Nanobody replacements against a DVUA0089 family protein

The surface this nanobody covers is a patch of strands, neighbouring loops and a bit of helix on a DVUA0089 family protein from Massilia sp. SGZ-792. All structures and outcomes here are computed, and none has been checked by experiment.

Target: MKTALSLLTALLLHASVNAQATYEQSFNGHLELHNQVEYHTIPIYSGRGNLRVWTDSYTSAASFDPVITLWHNGARVAMSDDNQTVNPLYQHPRDAGLVLSALPLGTYVVTITAYPNFPLNNRIGGGFVYDAQTPVPIRGWCPPGAPGPVCRTDRHFSLHWTVQ

Starting nanobody: QVQLQESGGGLVQAGGSLRLSCTTSGLTSSLKSLSWFRQAPGEEREFVGAINLVVGLIDYADSVKGRFTISRDNAKNTFYLQMNSLKTEDTAVYYCAANKLSGIRYAKYYDYWGQGTQVTVSS

Predicted complex (target, then binder):
């Protein structure tokens, strides 16, 4: 009985130390409207402040093209439109990704929007390019700008991050 | 599965103040915004303001900025609209609404609604 309790205690202590230094998170969801902004919080309260954030949901021209922006204390830290290098086995060139190191500790926010709905300025409260537009469902939305615009039908996003 | 209940409406003189309350209950973990809308007779529901439940950002319609304040008490599951400097054009039924989407100002995209509380501003 005492020996079994000692082994279990040692195992639990080992697991606790590893869990405190690194974690990862995955989310699946949908953007319903072309001007929707999807918000997620990323707590970084231990470790080295190393953050990887990426999408891997762009599968075809029917997919909306994700833009991710990282925020801290309301200020823009970084933004990605197209970056497949964070997890390249699973990302498409149109997926978004960020790799950051030595971030100050704190709670970060990542936003997901549909290209070309970029932040208007370097403050999260400053809003996004499409904020004033009448909402259009992603299904059937034809984004402007590219030669031969492609209407979207796939609202899905998958968002991942790791903290070290 | 989400229930919303407004209270605090009534009759007030122009220039006066009221505070509306909305209590939330049920399966609220998927909600991403709480909003106030209002509807005058013969009009469509109009956005008043919202709080983003993920990041705490508060958005107001231009017609109420500087006069109305949104706040929340998480311990009481209560969402407030403090209305100051009321005008006769603020007369409406006020609705609390909740949504699984963030940043949306259009009533048709809200999934959950309270029954409304009447606010009447007399001259």
């Amino acid at each position: 009985m005492k020996t079994a309790l000692s082994l279990l205690t040692a195992l639990l202590l080992h697991a606790s130390v590893n869990a405190q230094a690194t974690y990862e998170q995955s989310f699946n969801g949908h953007l319903e409207l072309h001007n929707q902004v999807e918000y997620h919080t990323i707590p970084i309260y231990s470790g080295r402040g190393n953050l990887r954030v990426w999408t891997d949901s762009y599968t075809s021209a029917a997919s909306f093209d994700p833009v991710i922006t990282l925020w801290h204390n309301g200020a823009r830290v970084a933004m990605s439109d197209d970056n497949q290098t964070v997890n390249p086995l699973y990302q498409h060139p149109r997926d978004a990704g960020l790799v950051l190191s030595a971030l100050p500790l704190g709670t970060y926010v990542v936003t997901i929007t549909a290209y070309p709905n970029f932040p208007l300025n370097n403050r999260i409260g400053g809003g996004f390019v499409y904020d004033a537009q009448t909402p259009v469902p992603i299904r059937g939305w034809c984004p402007p700008g590219a030669p031969g615009p492609v209407c979207r039908t796939d609202r899905h996003f998958s968002l991942h991050w790791t903290v070290q | 599965q989400v229930q919303l209940q407004e209270s605090g409406g009534g009759l007030v003189q122009a220039g006066g103040s009221l505070r509306l309350s909305c209590t939330t209950s049920g399966l609220t973990s998927s909600l991403k915004s709480l909003s106030w809308f209002r509807q005058a007779p013969g009009e469509e529901r109009e956005f008043v303001g919202a709080i983003n439940l993920v990041v705490g950002l508060i958005d107001y319609a231009d017609s109420v900025k500087g006069r109305f304040t949104i706040s929340r008490d998480n311990a009481k599951n209560t969402f407030y609209l403090q209305m100051n400097s009321l005008k006769t054009e603020d007369t409406a039924v006020y609705y609390c609404a909740a949504n699984k989407l963030s940043g949306i100002r259009y009533a048709k995209y809200y999934d959950y609604w309270g029954q409304g509380t009447q606010v009447t501003v007399s001259s």

Numbering runs sequentially along each chain, without an antibody scheme. Replacements are always in the binder, and each mutant is built on and compared with the current lead, initially the starting nanobody. At the outset, binder K32 in CDR1 forms a salt bridge with target E38, while CDR2 and CDR3 supply the packing.

Problem: In brief, what do S102A, Y106N and Y109W mean for binding?

Solution: Reduced binding is predicted. In the lead's CDR3, S102 rests on target Y39, Y106 on target T134 and P135, and Y109 on target L33 and P135. The mutant has no reliable pose, so the lost hydroxyl, lost ring and enlarged ring cannot be judged separately.

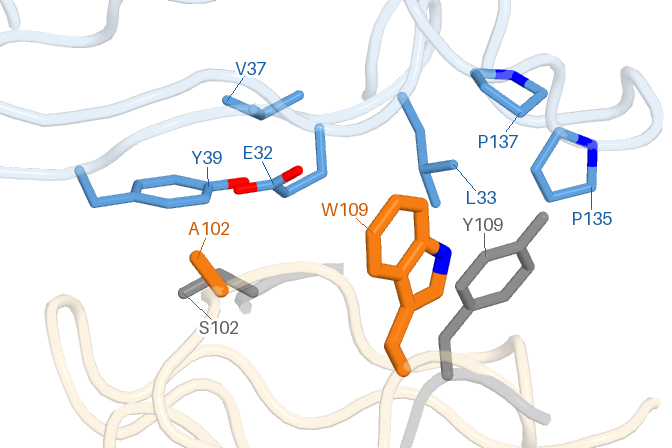
Y109W and S102A overlaid on the lead's pose near target L33, Y39 and P135, with old side chains gray, new ones orange and target residues blue. Here and below, any dashes link polar atoms that lie close in one sampled model; the text goes by what most predictions agree on, which may be fewer bonds.

Problem: Would you say N52H, I104K and Y109R push affinity up or down?

Solution: Down, by prediction. Binder N52 in CDR2 only grazes target Y39, while I104 in CDR3 lies against target L33 and Q36. No dependable pose emerges, but two positive charges may be poor substitutes for side chains that cover a leucine.

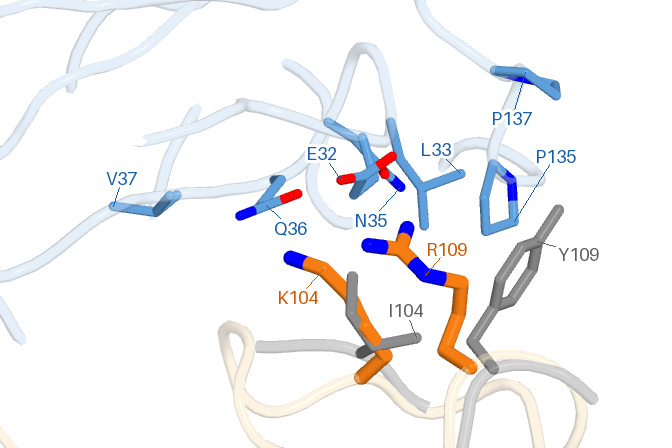
I104K and Y109R overlaid on the lead's pose near target L33, Q36 and P135.

Problem: How would binding shift with V55F and S102T?

Solution: It is expected to weaken. Binder V55 in CDR2 sits against target Y39 and V109, and S102 meets the same tyrosine. Both replacements add bulk there, so crowding is possible, although the mutant's placement is uncertain.

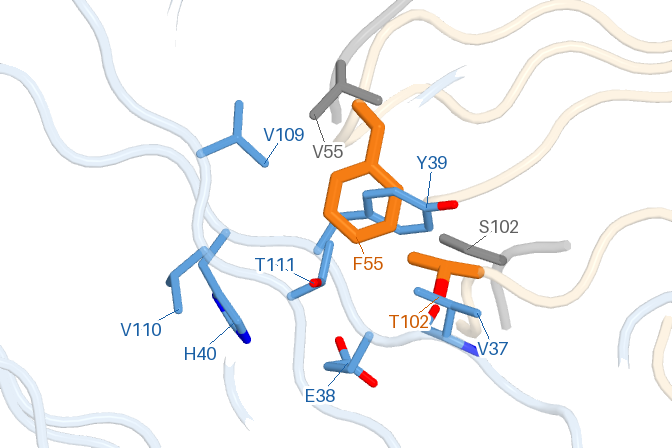
V55F and S102T overlaid on the lead's pose near target Y39 and V109.

Problem: Do I104M, Y106N and Y109K compromise binding?

Solution: Yes, in the model they do. The strip along target L33, Q36, T134 and P135 loses a branched side chain and two rings as partners. Their flexible or polar successors may cover it less well, and they yield no trustworthy pose.

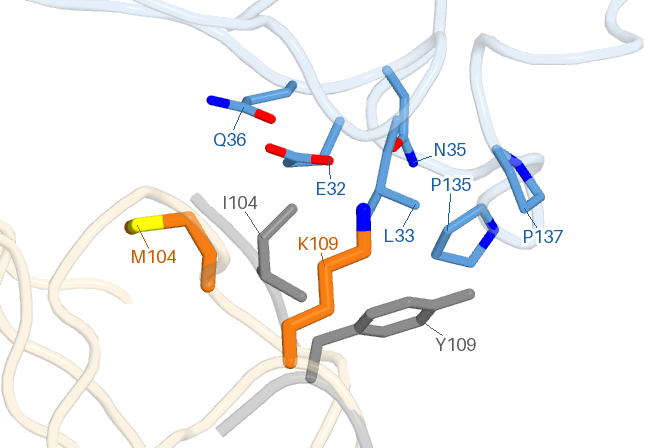
Y109K and I104M overlaid on the lead's pose near target L33, Q36 and P135.

Problem: Any binding penalty from L57S, S102G and Y106F?

Solution: Yes, a predicted penalty. Binder L57 in CDR2 gives target I124 a hydrophobic partner that serine can hardly match, and glycine removes the side chain beside target Y39. With the pose unresolved, these remain only possible causes.

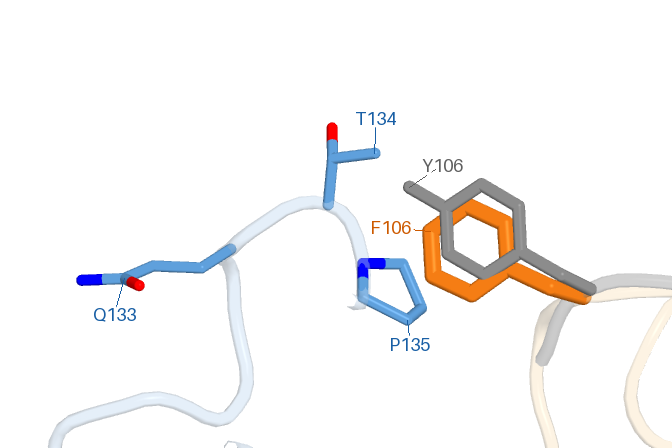
Y106F overlaid on the lead's pose near target T134 and P135.

Problem: How would you sum up the effect of I104Y and Y106F?

Solution: Predicted binding is about unaltered, and the lead stays. One replacement puts a ring where isoleucine meets target L33 and Q36; the other keeps the ring that meets target T134 and P135. Retaining hydrophobic bulk may suffice, though this pose too is doubtful.

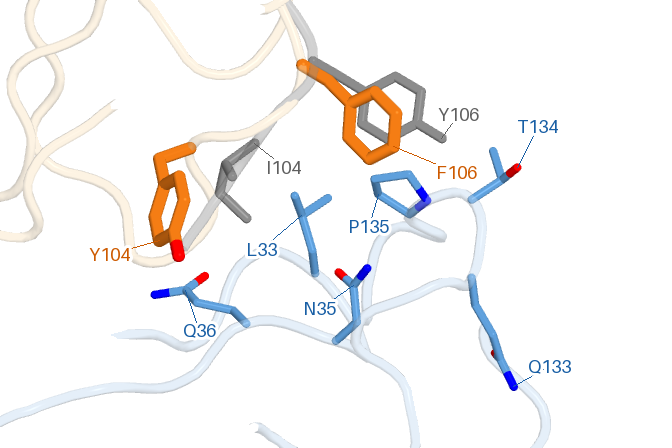
I104Y and Y106F overlaid on the lead's pose near target L33, Q36 and P135.

Problem: In your view, do N52E and Y109G raise or lower affinity?

Solution: They lower the modelled affinity. Glutamate brings charge near target Y39, and glycine leaves no side chain to cover target L33 and P135. Either could matter, and no firm pose is found.

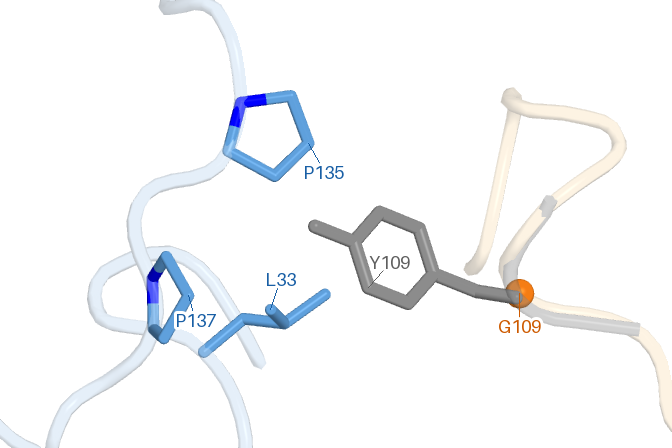
Y109G overlaid on the lead's pose near target L33 and P135.

Problem: Which way would N52H and Y106M move binding?

Solution: It is predicted to weaken. Histidine enlarges a residue bordering target Y39, while methionine substitutes a flexible chain for the ring on target T134 and P135. The mutant cannot be placed reliably, leaving the cause open.

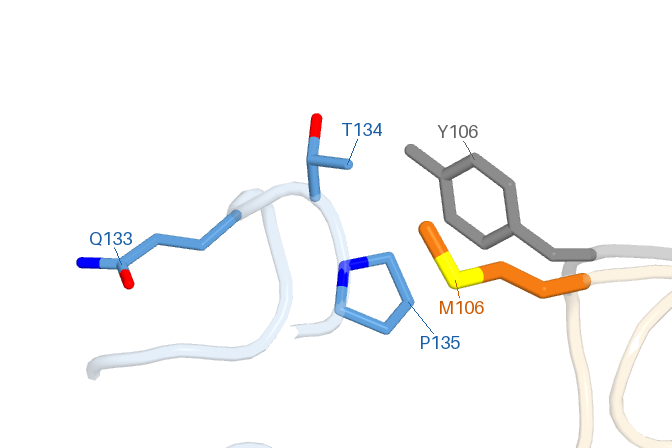
Y106M overlaid on the lead's pose near target T134 and P135.

Problem: Do S33E, G103H and Y106T compromise binding?

Solution: No, they bring a large predicted improvement, and this mutant becomes the current lead. Binder G103 in CDR3 has no lasting contact, but H103 packs against target V37 and D131 and hydrogen-bonds to target Y39 and D131. A ring able to donate and accept hydrogen bonds suits this partly polar spot. Binder T106 keeps target P135 but releases T134, and CDR1 position 33 makes no steady contact before or after. The histidine is the likeliest contributor, though it is never tested alone.

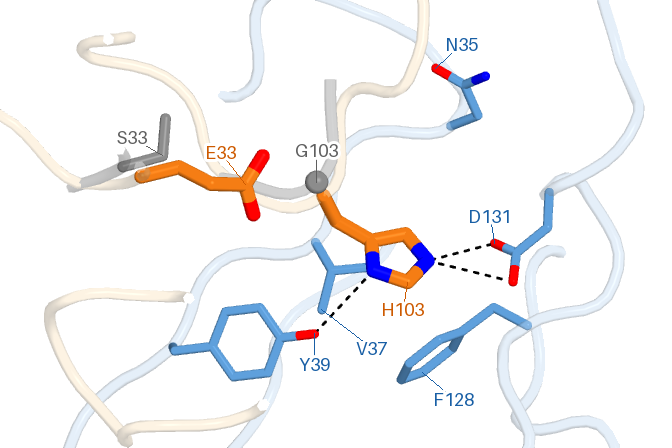
G103H and S33E, with target V37, Y39, F128 and D131.

Problem: Is there a binding cost to T106I and Y109V?

Solution: Yes, a computed cost. Binder I106 still meets target P135, but the shorter valine at 109 keeps only target L33, and binder L57 leaves target Y39. Binder S102 gains a hydrogen bond to the target V37 backbone, and H103 and I104 reach target F128 and N35 respectively. These gains apparently fail to compensate.

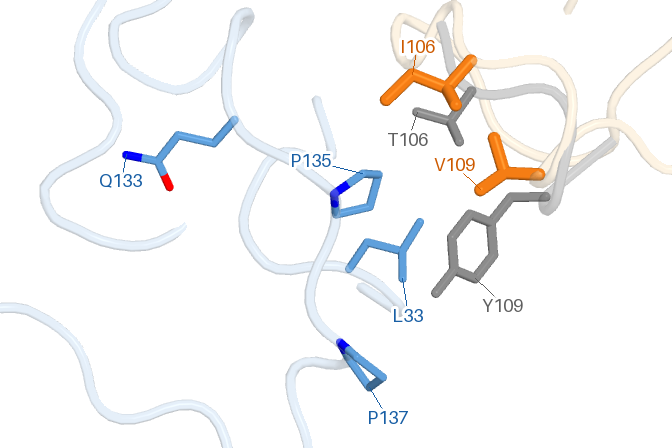
Y109V and T106I, with target L33 and P135.

Problem: What, in short, follows from L57F and I104R?

Solution: Greatly reduced predicted binding, with no credible pose. In this lead, L57 touches target Y39 and I124, and I104 touches target L33 and Q36. A rigid ring may fit the first site badly, and arginine, like lysine earlier, brings charge to the second.

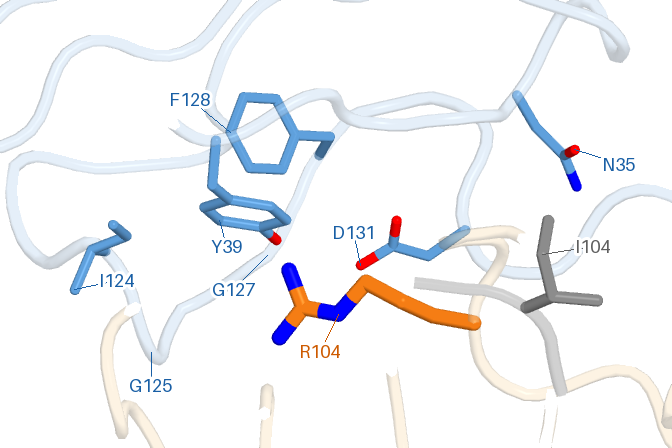
I104R, with target N35, Y39, F128 and D131.

Problem: Do you expect N52H and Y109F to send affinity up or down?

Solution: Down, according to the model. Binder H52 packs against target Y39 as N52 now does, and F109 retains target L33 and P135. However, binder V54 in CDR2 loses target Y39, perhaps displaced by the larger histidine. The missing tyrosine hydroxyl could also contribute.

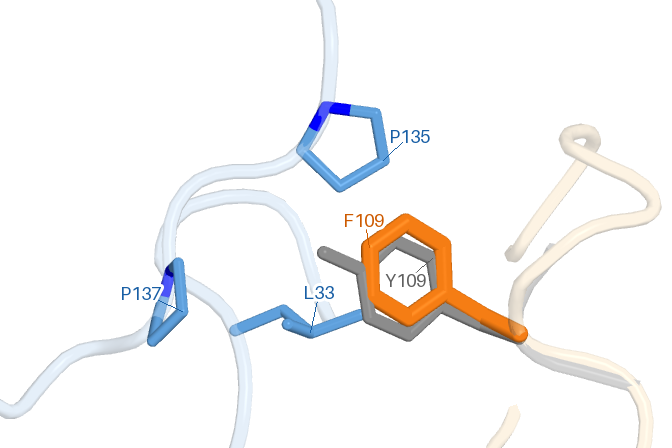
Y109F, with target L33, P135 and P137.

Problem: How would binding respond to N52K and S102I?

Solution: It is expected to weaken sharply, and the pose becomes unreliable. Both original residues are small, polar and in contact with target Y39. A long charged chain and a bulky branched one may not fit around that ring.

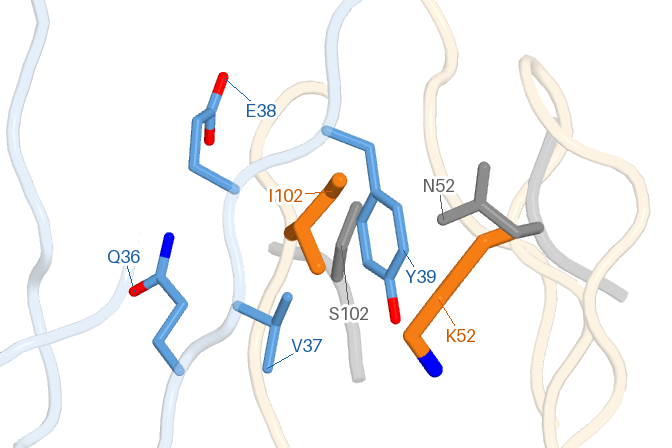
S102I and N52K, with target V37, E38 and Y39.

Problem: Do V55I and I58L impair binding?

Solution: No, predicted binding improves, making this the current lead. Binder I55 keeps valine's partners, target Y39 and V109, while CDR2 position 58 has no steady contact either way. One extra carbon may fill the space where phenylalanine is perhaps too large, but the contacts do not settle it.

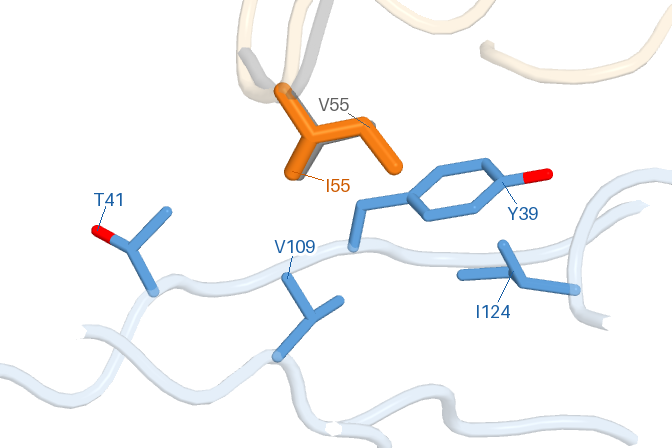
V55I, with target Y39, T41, V109 and I124.

Problem: Any binding penalty from V54I and N99Q?

Solution: None; the prediction is a bonus, and the mutant becomes the current lead. Binder I54 stays on target Y39 with more hydrophobic surface, while CDR3 position 99 remains without steady contact. Binder H103 also gains target F128, and I104 gains target N35. The loops may settle more snugly, through either replacement or both.

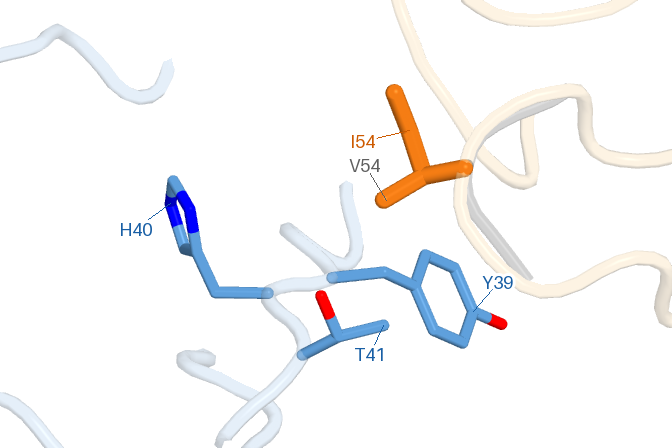
V54I, with target Y39, H40 and T41.

Problem: How would you summarise the effect of N52V, L101Q and H103M?

Solution: Predicted binding falls steeply, and no convincing pose remains. Methionine cannot reproduce histidine's hydrogen bonds to target Y39 and D131. Glutamine makes polar the CDR3 position that packs against target E32, L33 and Q36, and valine removes an amide beside target Y39. All three may contribute.

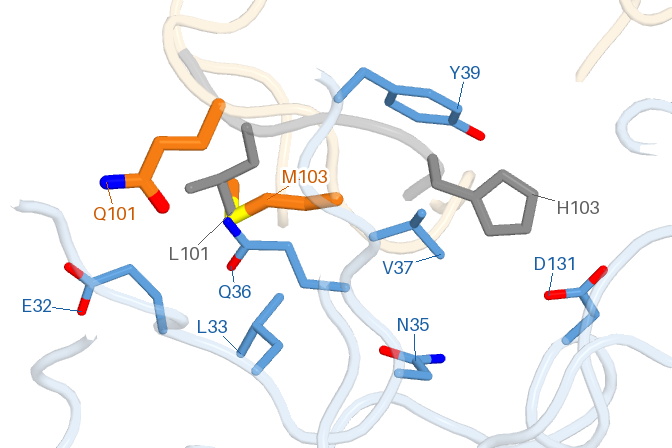
H103M and L101Q overlaid on the lead's pose near target L33, Q36, Y39 and D131.

The best design overall carries S33E, V54I, V55I, I58L, N99Q, G103H and Y106T. Its modelled interface is confident, and its predicted binding is far better than the starting nanobody's.

Final nanobody: QVQLQESGGGLVQAGGSLRLSCTTSGLTSSLKELSWFRQAPGEEREFVGAINLIIGLLDYADSVKGRFTISRDNAKNTFYLQMNSLKTEDTAVYYCAAQKLSHIRTAKYYDYWGQGTQVTVSS

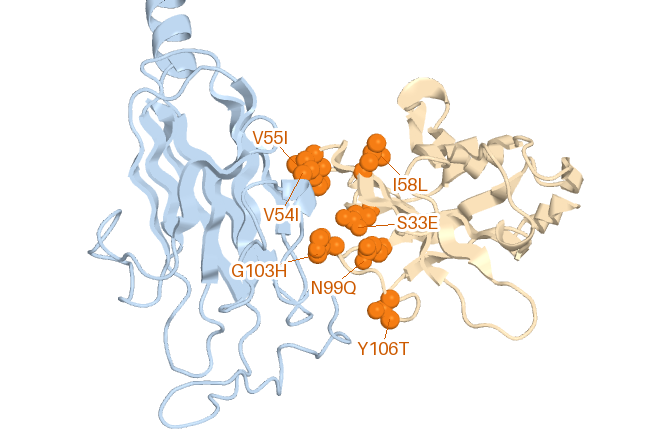
The final complex, with the target pale blue, the binder pale orange and side chains that differ from the start as orange spheres.

The predictions favor a binder that surrounds target Y39, using small polar N52 and S102 and aliphatic I54, I55 and L57, the last two also reaching target V109 and I124 respectively. They favor histidine at binder 103, hydrogen-bonded to target Y39 and D131 and packed against V37 and F128. Hydrophobic binder L101, I104 and Y109 cover target L33, binder Y109 and the small T106 meet target P135, and binder K32 keeps its salt bridge to target E38.

They disfavor positive charge at binder 104, losing the histidine at 103, and every tested substitute at 52, 102 and 109. Because replacements always come in groups, these preferences are inferences about individual positions.